A nanobody against a mycobacterial glutaredoxin family protein

The target, a glutaredoxin family protein from Mycobacterium (possibly one domain of it), has this sequence: MTPSAPRSGRRQVELLTRDGCAICLRVHAQLAELSRELGFELVSTDVDAAAAAGNAGLRAEFGDRLPVILLDGREHSYWEVDEARLRADLAG

The binder, a nanobody, starts from this sequence: QLQLVESGGGLVQAGGSMRLSCAASGTITNYITGWHRQAPGKQRELVAKIFRGAMRYDDSVKGRFTISRDNTKNTVYLQMNSLKVEDTAVYYCAALDYYTTAEEYWGQGTQVTVSS

The site has two main patches. One joins the target's helical residues Ala22, Ile23 and Arg26 with loop residues Gly20, Cys21 and Asp64 through Pro67, and is met by the binder's third complementarity-determining region, CDR3. The other comprises the target's strand residue Tyr78 and loop residues Trp79 and Glu80, and is met chiefly by CDR2. Residues are numbered sequentially along each chain, without an antibody numbering scheme.

Every structure here is predicted, and every outcome rests on a model's score for the interface, with nothing measured. Each trial makes one substitution in the best design so far, called the incumbent.

Trial 1 changes tyrosine 98 to leucine in CDR3, and the result is far inferior by the score. The binder's Tyr98 lies against target Cys21, Ile23 and Leu66, forms backbone-to-backbone hydrogen bonds with Ala22 and Ile23, and hydrogen-bonds to the backbone of Leu66. With leucine, the model cannot place the binder reliably. A shorter side chain with no ring or hydroxyl probably cannot span this patch. The starting design remains the incumbent.

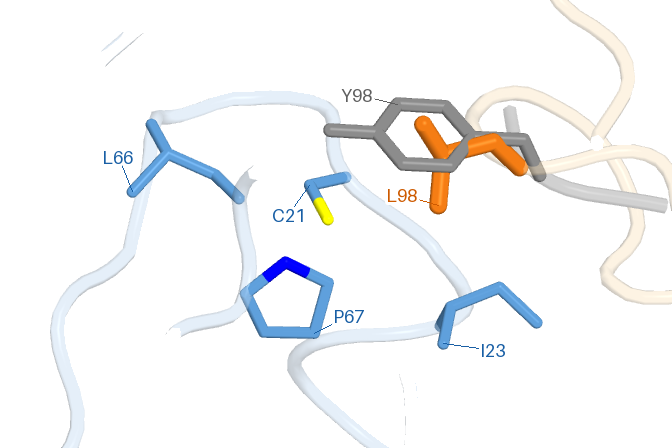
Tyrosine 98 to leucine is shown with the old side chain in gray, the new one in orange, and target Cys21, Ile23, Leu66 and Pro67 in blue. Each close-up shows one of several predicted models, with close polar atoms joined by dashes; the text follows the consensus of the predictions, so the two can differ.

Trial 2, threonine 100 to leucine in CDR3, is superior by the score. Both residues only graze target Ala22, so the contacts do not explain the gain. A larger, nonpolar side chain may help the loop settle into a useful shape. Leu100 is carried forward in the new incumbent.

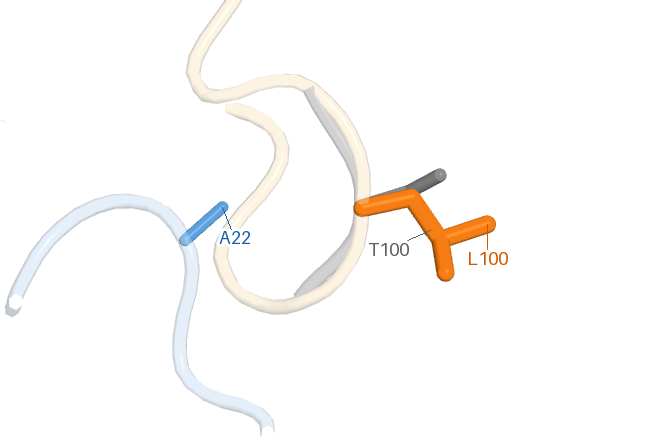
Threonine 100 to leucine is shown beside target Ala22.

Trial 3 changes leucine 100 to isoleucine and scores about level with the incumbent. The glancing contact with target Ala22 persists. These side chains share their size and hydrophobic character but branch at different carbons, which suggests that exact shape matters little here. Leu100 stays.

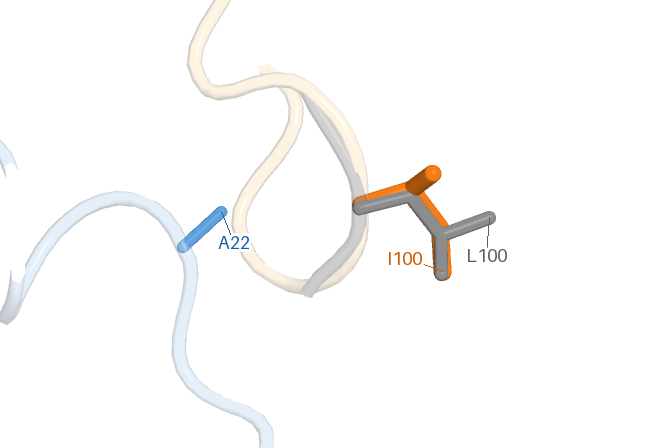
Leucine 100 to isoleucine appears next to target Ala22.

In trial 4, methionine 55 to threonine in CDR2 leaves the score essentially unchanged. Either residue hydrogen-bonds to target Tyr78 through its own backbone. That bond needs no side-chain atom from position 55, which may be why a short polar residue can stand in for a long nonpolar one. The incumbent keeps Met55.

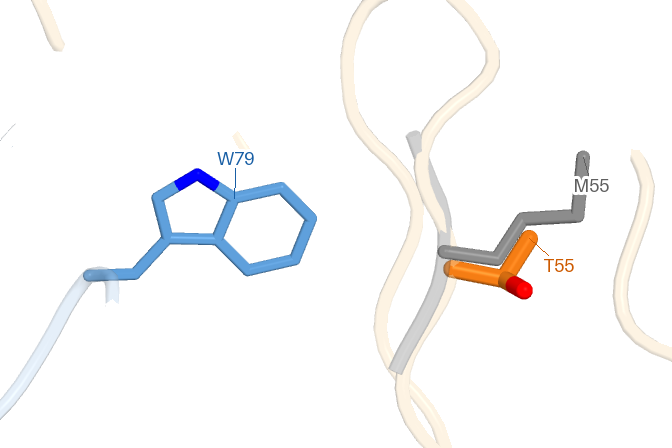
Methionine 55 to threonine is drawn with target Trp79.

Trial 5 changes tyrosine 99 to phenylalanine in CDR3, giving a design inferior by the score. The binder's Tyr99 makes a backbone-to-backbone hydrogen bond with target Ala22, whereas Phe99 merely brushes Gly20, Cys21 and Ala22. Only a hydroxyl has been removed, yet a backbone bond disappears, so the side chain may influence where the main chain lies. Tyr99 is retained.

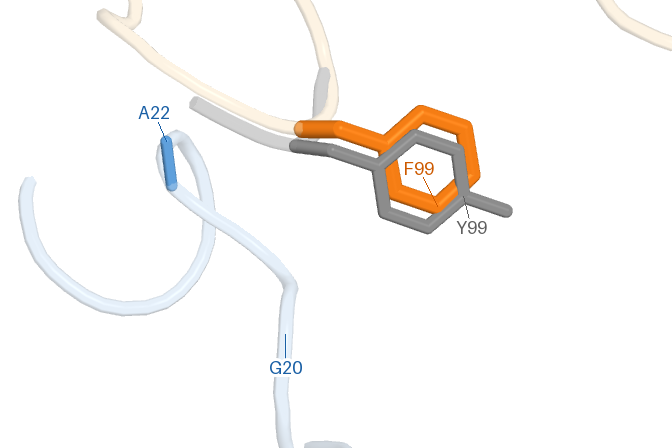
Tyrosine 99 to phenylalanine is shown near target Gly20 and Ala22.

Trial 6, tyrosine 99 to aspartate, is far inferior by the score. The bond to target Ala22 again gives way to faint contact with Gly20, Cys21 and Ala22. The losses also spread: binder Tyr98 no longer rests against target Leu66, nor binder Arg56 against target Glu80. Putting a small charged group in place of a large ring appears to disturb the seating of both loops. The incumbent stands.

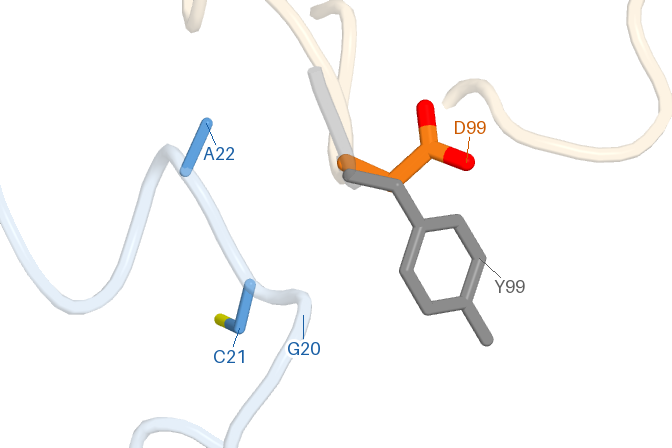
Tyrosine 99 to aspartate appears with target Gly20, Cys21 and Ala22.

Trial 7 changes alanine 102 to methionine in CDR3, and the score rates it far inferior. The binder's Ala102 fits against target Ala22 and Ile23 while its backbone hydrogen-bonds to Arg26. The methionine variant yields no trustworthy arrangement of the complex. A likely reading is that the loop runs so close to the helix that a methyl group fits and a long side chain does not. Ala102 stays.

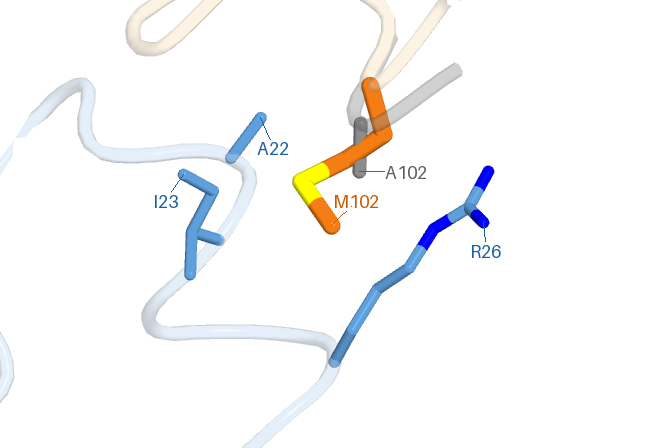
Alanine 102 to methionine is drawn beside target Ala22, Ile23 and Arg26.

In trial 8, isoleucine 50 to arginine in CDR2 proves superior by the score. Position 50 has only marginal contact with target Trp79 before and after, and the arginine makes no salt bridge to the target. Its positive charge might suit a site that includes the acidic Asp64 and Glu80, but the contacts supply no explanation. The incumbent now carries Arg50 and Leu100.

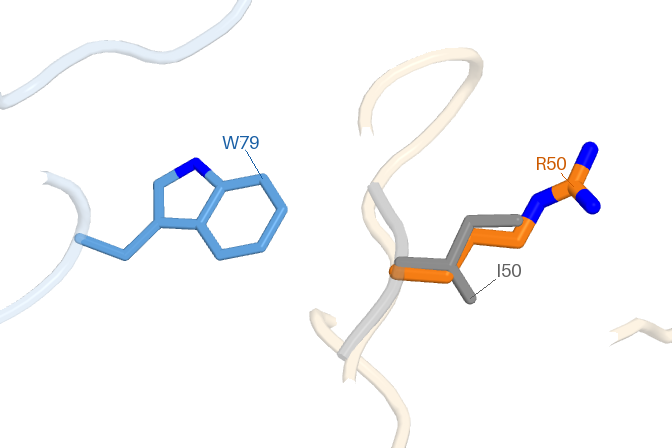
Isoleucine 50 to arginine is shown with target Trp79.

Trial 9 changes aspartate 97 to asparagine in CDR3 and comes out far inferior by the score. Both residues only skim target Ile23, but the variant loses the backbone bond between binder Tyr99 and target Ala22. Asparagine is nearly the same size as aspartate, with a neutral amide in place of the carboxylate. The carboxylate may therefore help hold CDR3 in shape. Asp97 is kept.

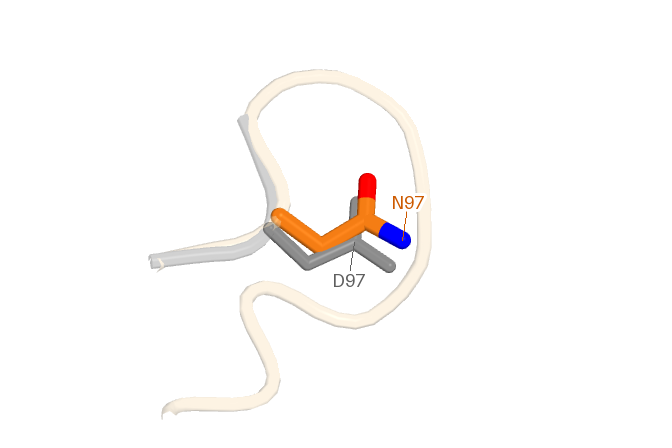
Aspartate 97 to asparagine is shown with no target residue near enough to draw.

Trial 10, leucine 96 to glycine in CDR3, is inferior by a wide margin in the score. Leu96 nestles against target Ile23, which glycine hardly reaches, and binder Tyr99 loses its bond to target Ala22. New contacts appear elsewhere: binder Ile32 meets target Ile23, and binder Arg56 lies against target Trp79 and hydrogen-bonds to the Tyr78 backbone. They do not compensate, perhaps because glycine both removes nonpolar surface and loosens the loop. Leu96 remains.

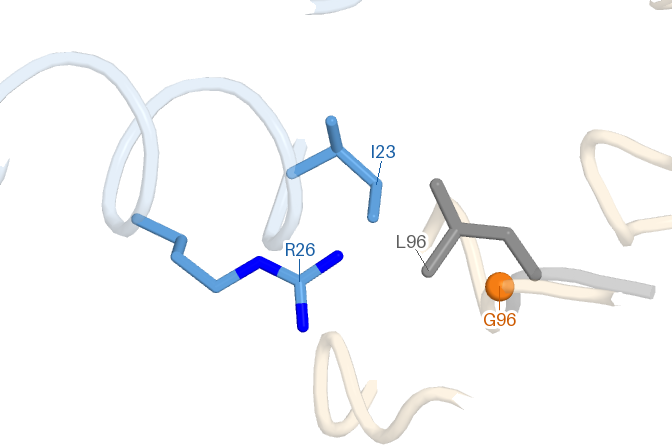
Leucine 96 to glycine appears beside target Ile23 and Arg26.

Trial 11 changes phenylalanine 51 to tyrosine in CDR2, and by the score the variant is far inferior. Both rings sit against target Trp79, so the contacts do not account for the drop. One possibility is that the added hydroxyl lacks room, or is shielded from water without finding a hydrogen-bond partner. The incumbent keeps Phe51.

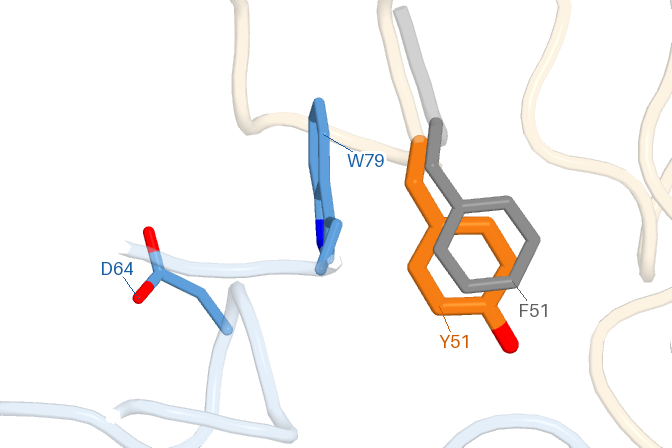
Phenylalanine 51 to tyrosine is drawn with target Asp64 and Trp79.

Trial 12 repeats methionine 55 to threonine, now with Arg50 present, and the score is again about even. The backbone hydrogen bond to target Tyr78 survives as before. The same result in two backgrounds supports the idea that this position contributes mainly through its main chain. Met55 stays.

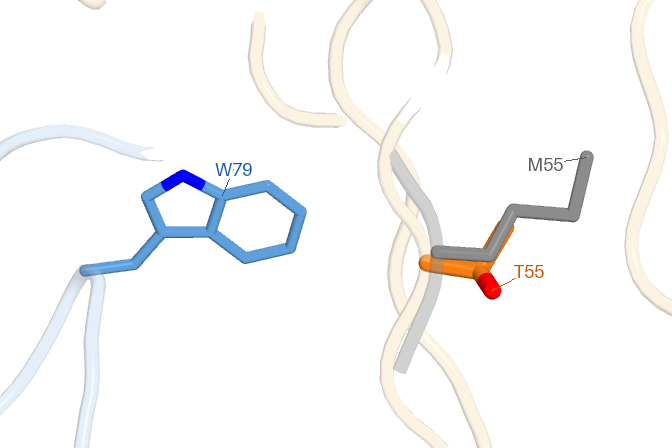
Methionine 55 to threonine is shown near target Trp79.

In trial 13, leucine 96 to glutamate is on a par with the incumbent by the score. Glutamate preserves the packing against target Ile23, presumably through its methylene groups, and adds a salt bridge to target Arg26. Binder Glu104 also pairs with Arg26, and binder Arg56 gains contact with target Trp79. Salt bridges often return little more than the cost of taking charges away from water. Read alongside the glycine result, this suggests that reaching Ile23 is what counts. Leu96 is retained.

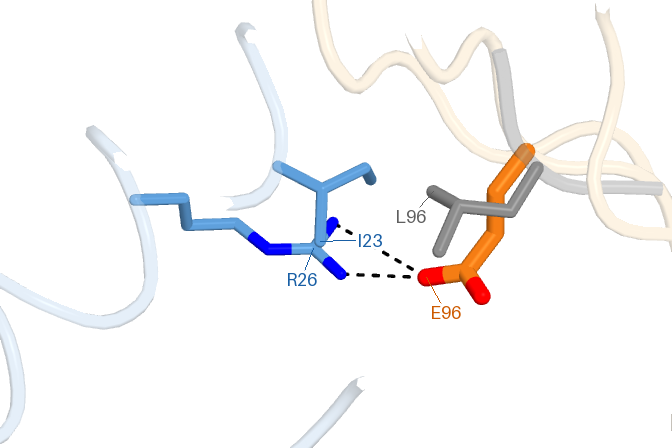
Leucine 96 to glutamate appears with target Ile23 and Arg26.

Trial 14 changes tyrosine 99 to histidine, which the score judges inferior. Histidine keeps the backbone bond with target Ala22 and adds a hydrogen bond to the backbone of Gly20, so loss of the Ala22 bond cannot explain every result here. Phenylalanine and histidine both cost less than aspartate, suggesting that an aromatic ring helps and that tyrosine's hydroxyl-bearing ring suits best. Tyr99 stays.

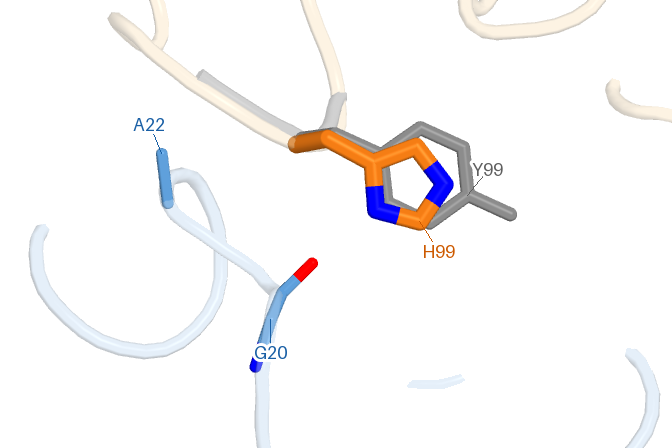
Tyrosine 99 to histidine is drawn beside target Gly20 and Ala22.

Trial 15, aspartate 97 to proline, produces a design far inferior by the score. Contact with target Ile23 remains slight, but binder Tyr99 loses its bond to target Ala22, and binder Ala102 its fit against Ala22 and Ile23. Like asparagine, proline lacks the carboxylate, and it also restricts the backbone. Both results point to a loop-shaping role for Asp97, which is kept.

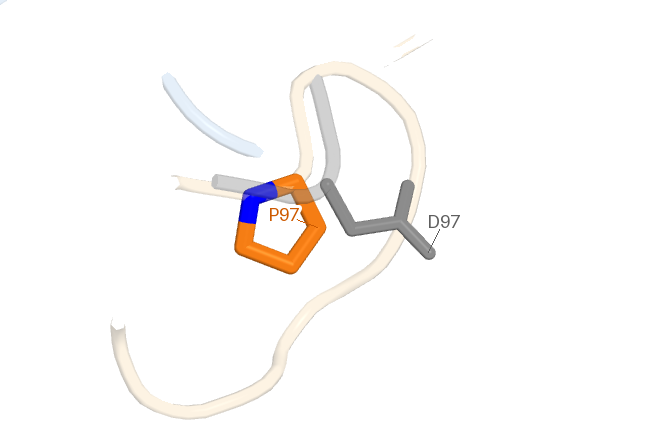
Aspartate 97 to proline appears without target residues, none being close enough to include.

Trial 16 changes phenylalanine 51 to isoleucine, and the score marks it as greatly inferior. Phe51 leans on target Trp79, whereas the isoleucine variant has no dependable predicted placement from which to read contacts. Isoleucine is hydrophobic but offers no flat face to the tryptophan. Together with the tyrosine result, this suggests a preference for a ring without a polar tip. The incumbent is unchanged.

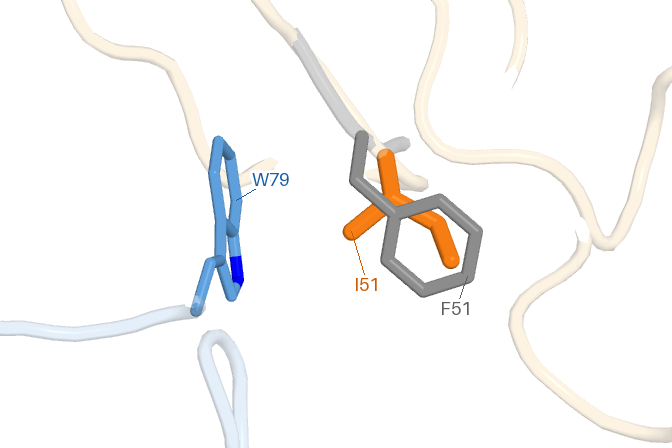
Phenylalanine 51 to isoleucine is shown next to target Trp79.

In trial 17, leucine 100 to glycine is far inferior by the score. Position 100 still grazes target Ala22, but two backbone bonds vanish, those from binder Tyr98 to target Ile23 and from binder Tyr99 to target Ala22. With leucine and isoleucine ahead of both threonine and glycine, a bulky nonpolar residue here plausibly steadies its neighbors. Leu100 remains.

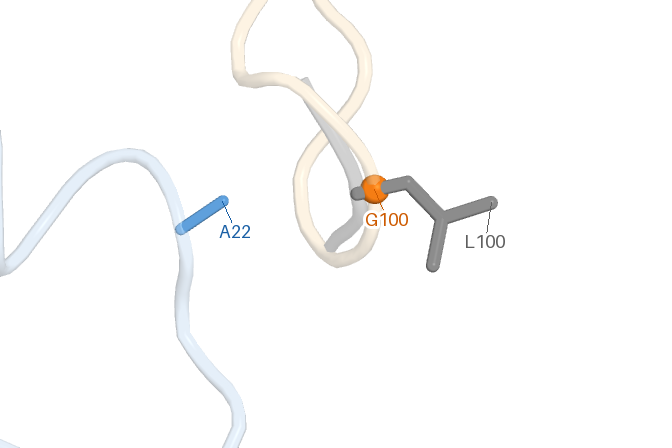
Leucine 100 to glycine is drawn with target Ala22.

The best design overall is the incumbent from trial 8, which combines threonine 100 to leucine with isoleucine 50 to arginine. It is far superior to the starting design by the score, and its interface is predicted with confidence.

Its sequence is: QLQLVESGGGLVQAGGSMRLSCAASGTITNYITGWHRQAPGKQRELVAKRFRGAMRYDDSVKGRFTISRDNTKNTVYLQMNSLKVEDTAVYYCAALDYYLTAEEYWGQGTQVTVSS

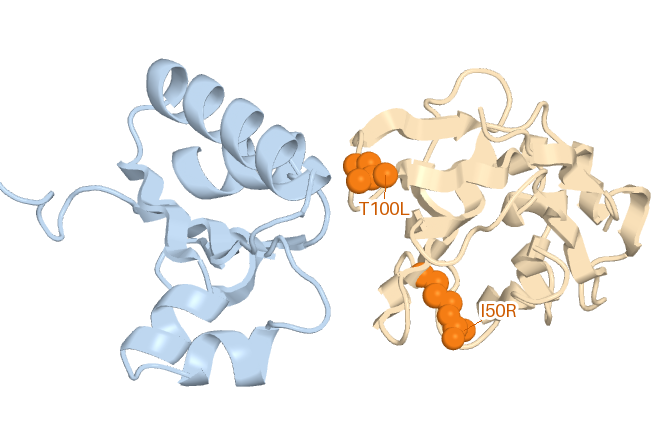
The whole final complex is shown with the target in pale blue, the binder in pale orange, and the substituted side chains Arg50 and Leu100 as orange spheres.

At the target's helical patch, the predictions favor a CDR3 whose backbone is positioned to hydrogen-bond with Ala22 and Ile23. On the binder, that means tyrosine at 98 to span target Cys21, Ile23 and Leu66, tyrosine at 99, and a small residue such as alanine at 102. Position 96 needs a side chain that reaches target Ile23, and leucine and glutamate serve about equally.

At the other patch, they favor phenylalanine at binder position 51 against target Trp79. Binder Ile32, Lys49 and Ala54 also contact that tryptophan, while Lys49 and Arg56 form salt bridges with target Glu80 and Arg56 rests on Tyr78, although no trial varies these residues. Binder position 55 accepts methionine or threonine.

The predictions also depend on binder residues that scarcely meet the target, favoring aspartate at 97, leucine or isoleucine at 100, and arginine at 50. For predicted binding, the things to avoid are glycine at 96 or 100, asparagine or proline at 97, a long side chain at 102, and loss of the ring at 51, 98 or 99. Even exchanging one aromatic residue for another is disfavored wherever it is tried, at 51 and 99.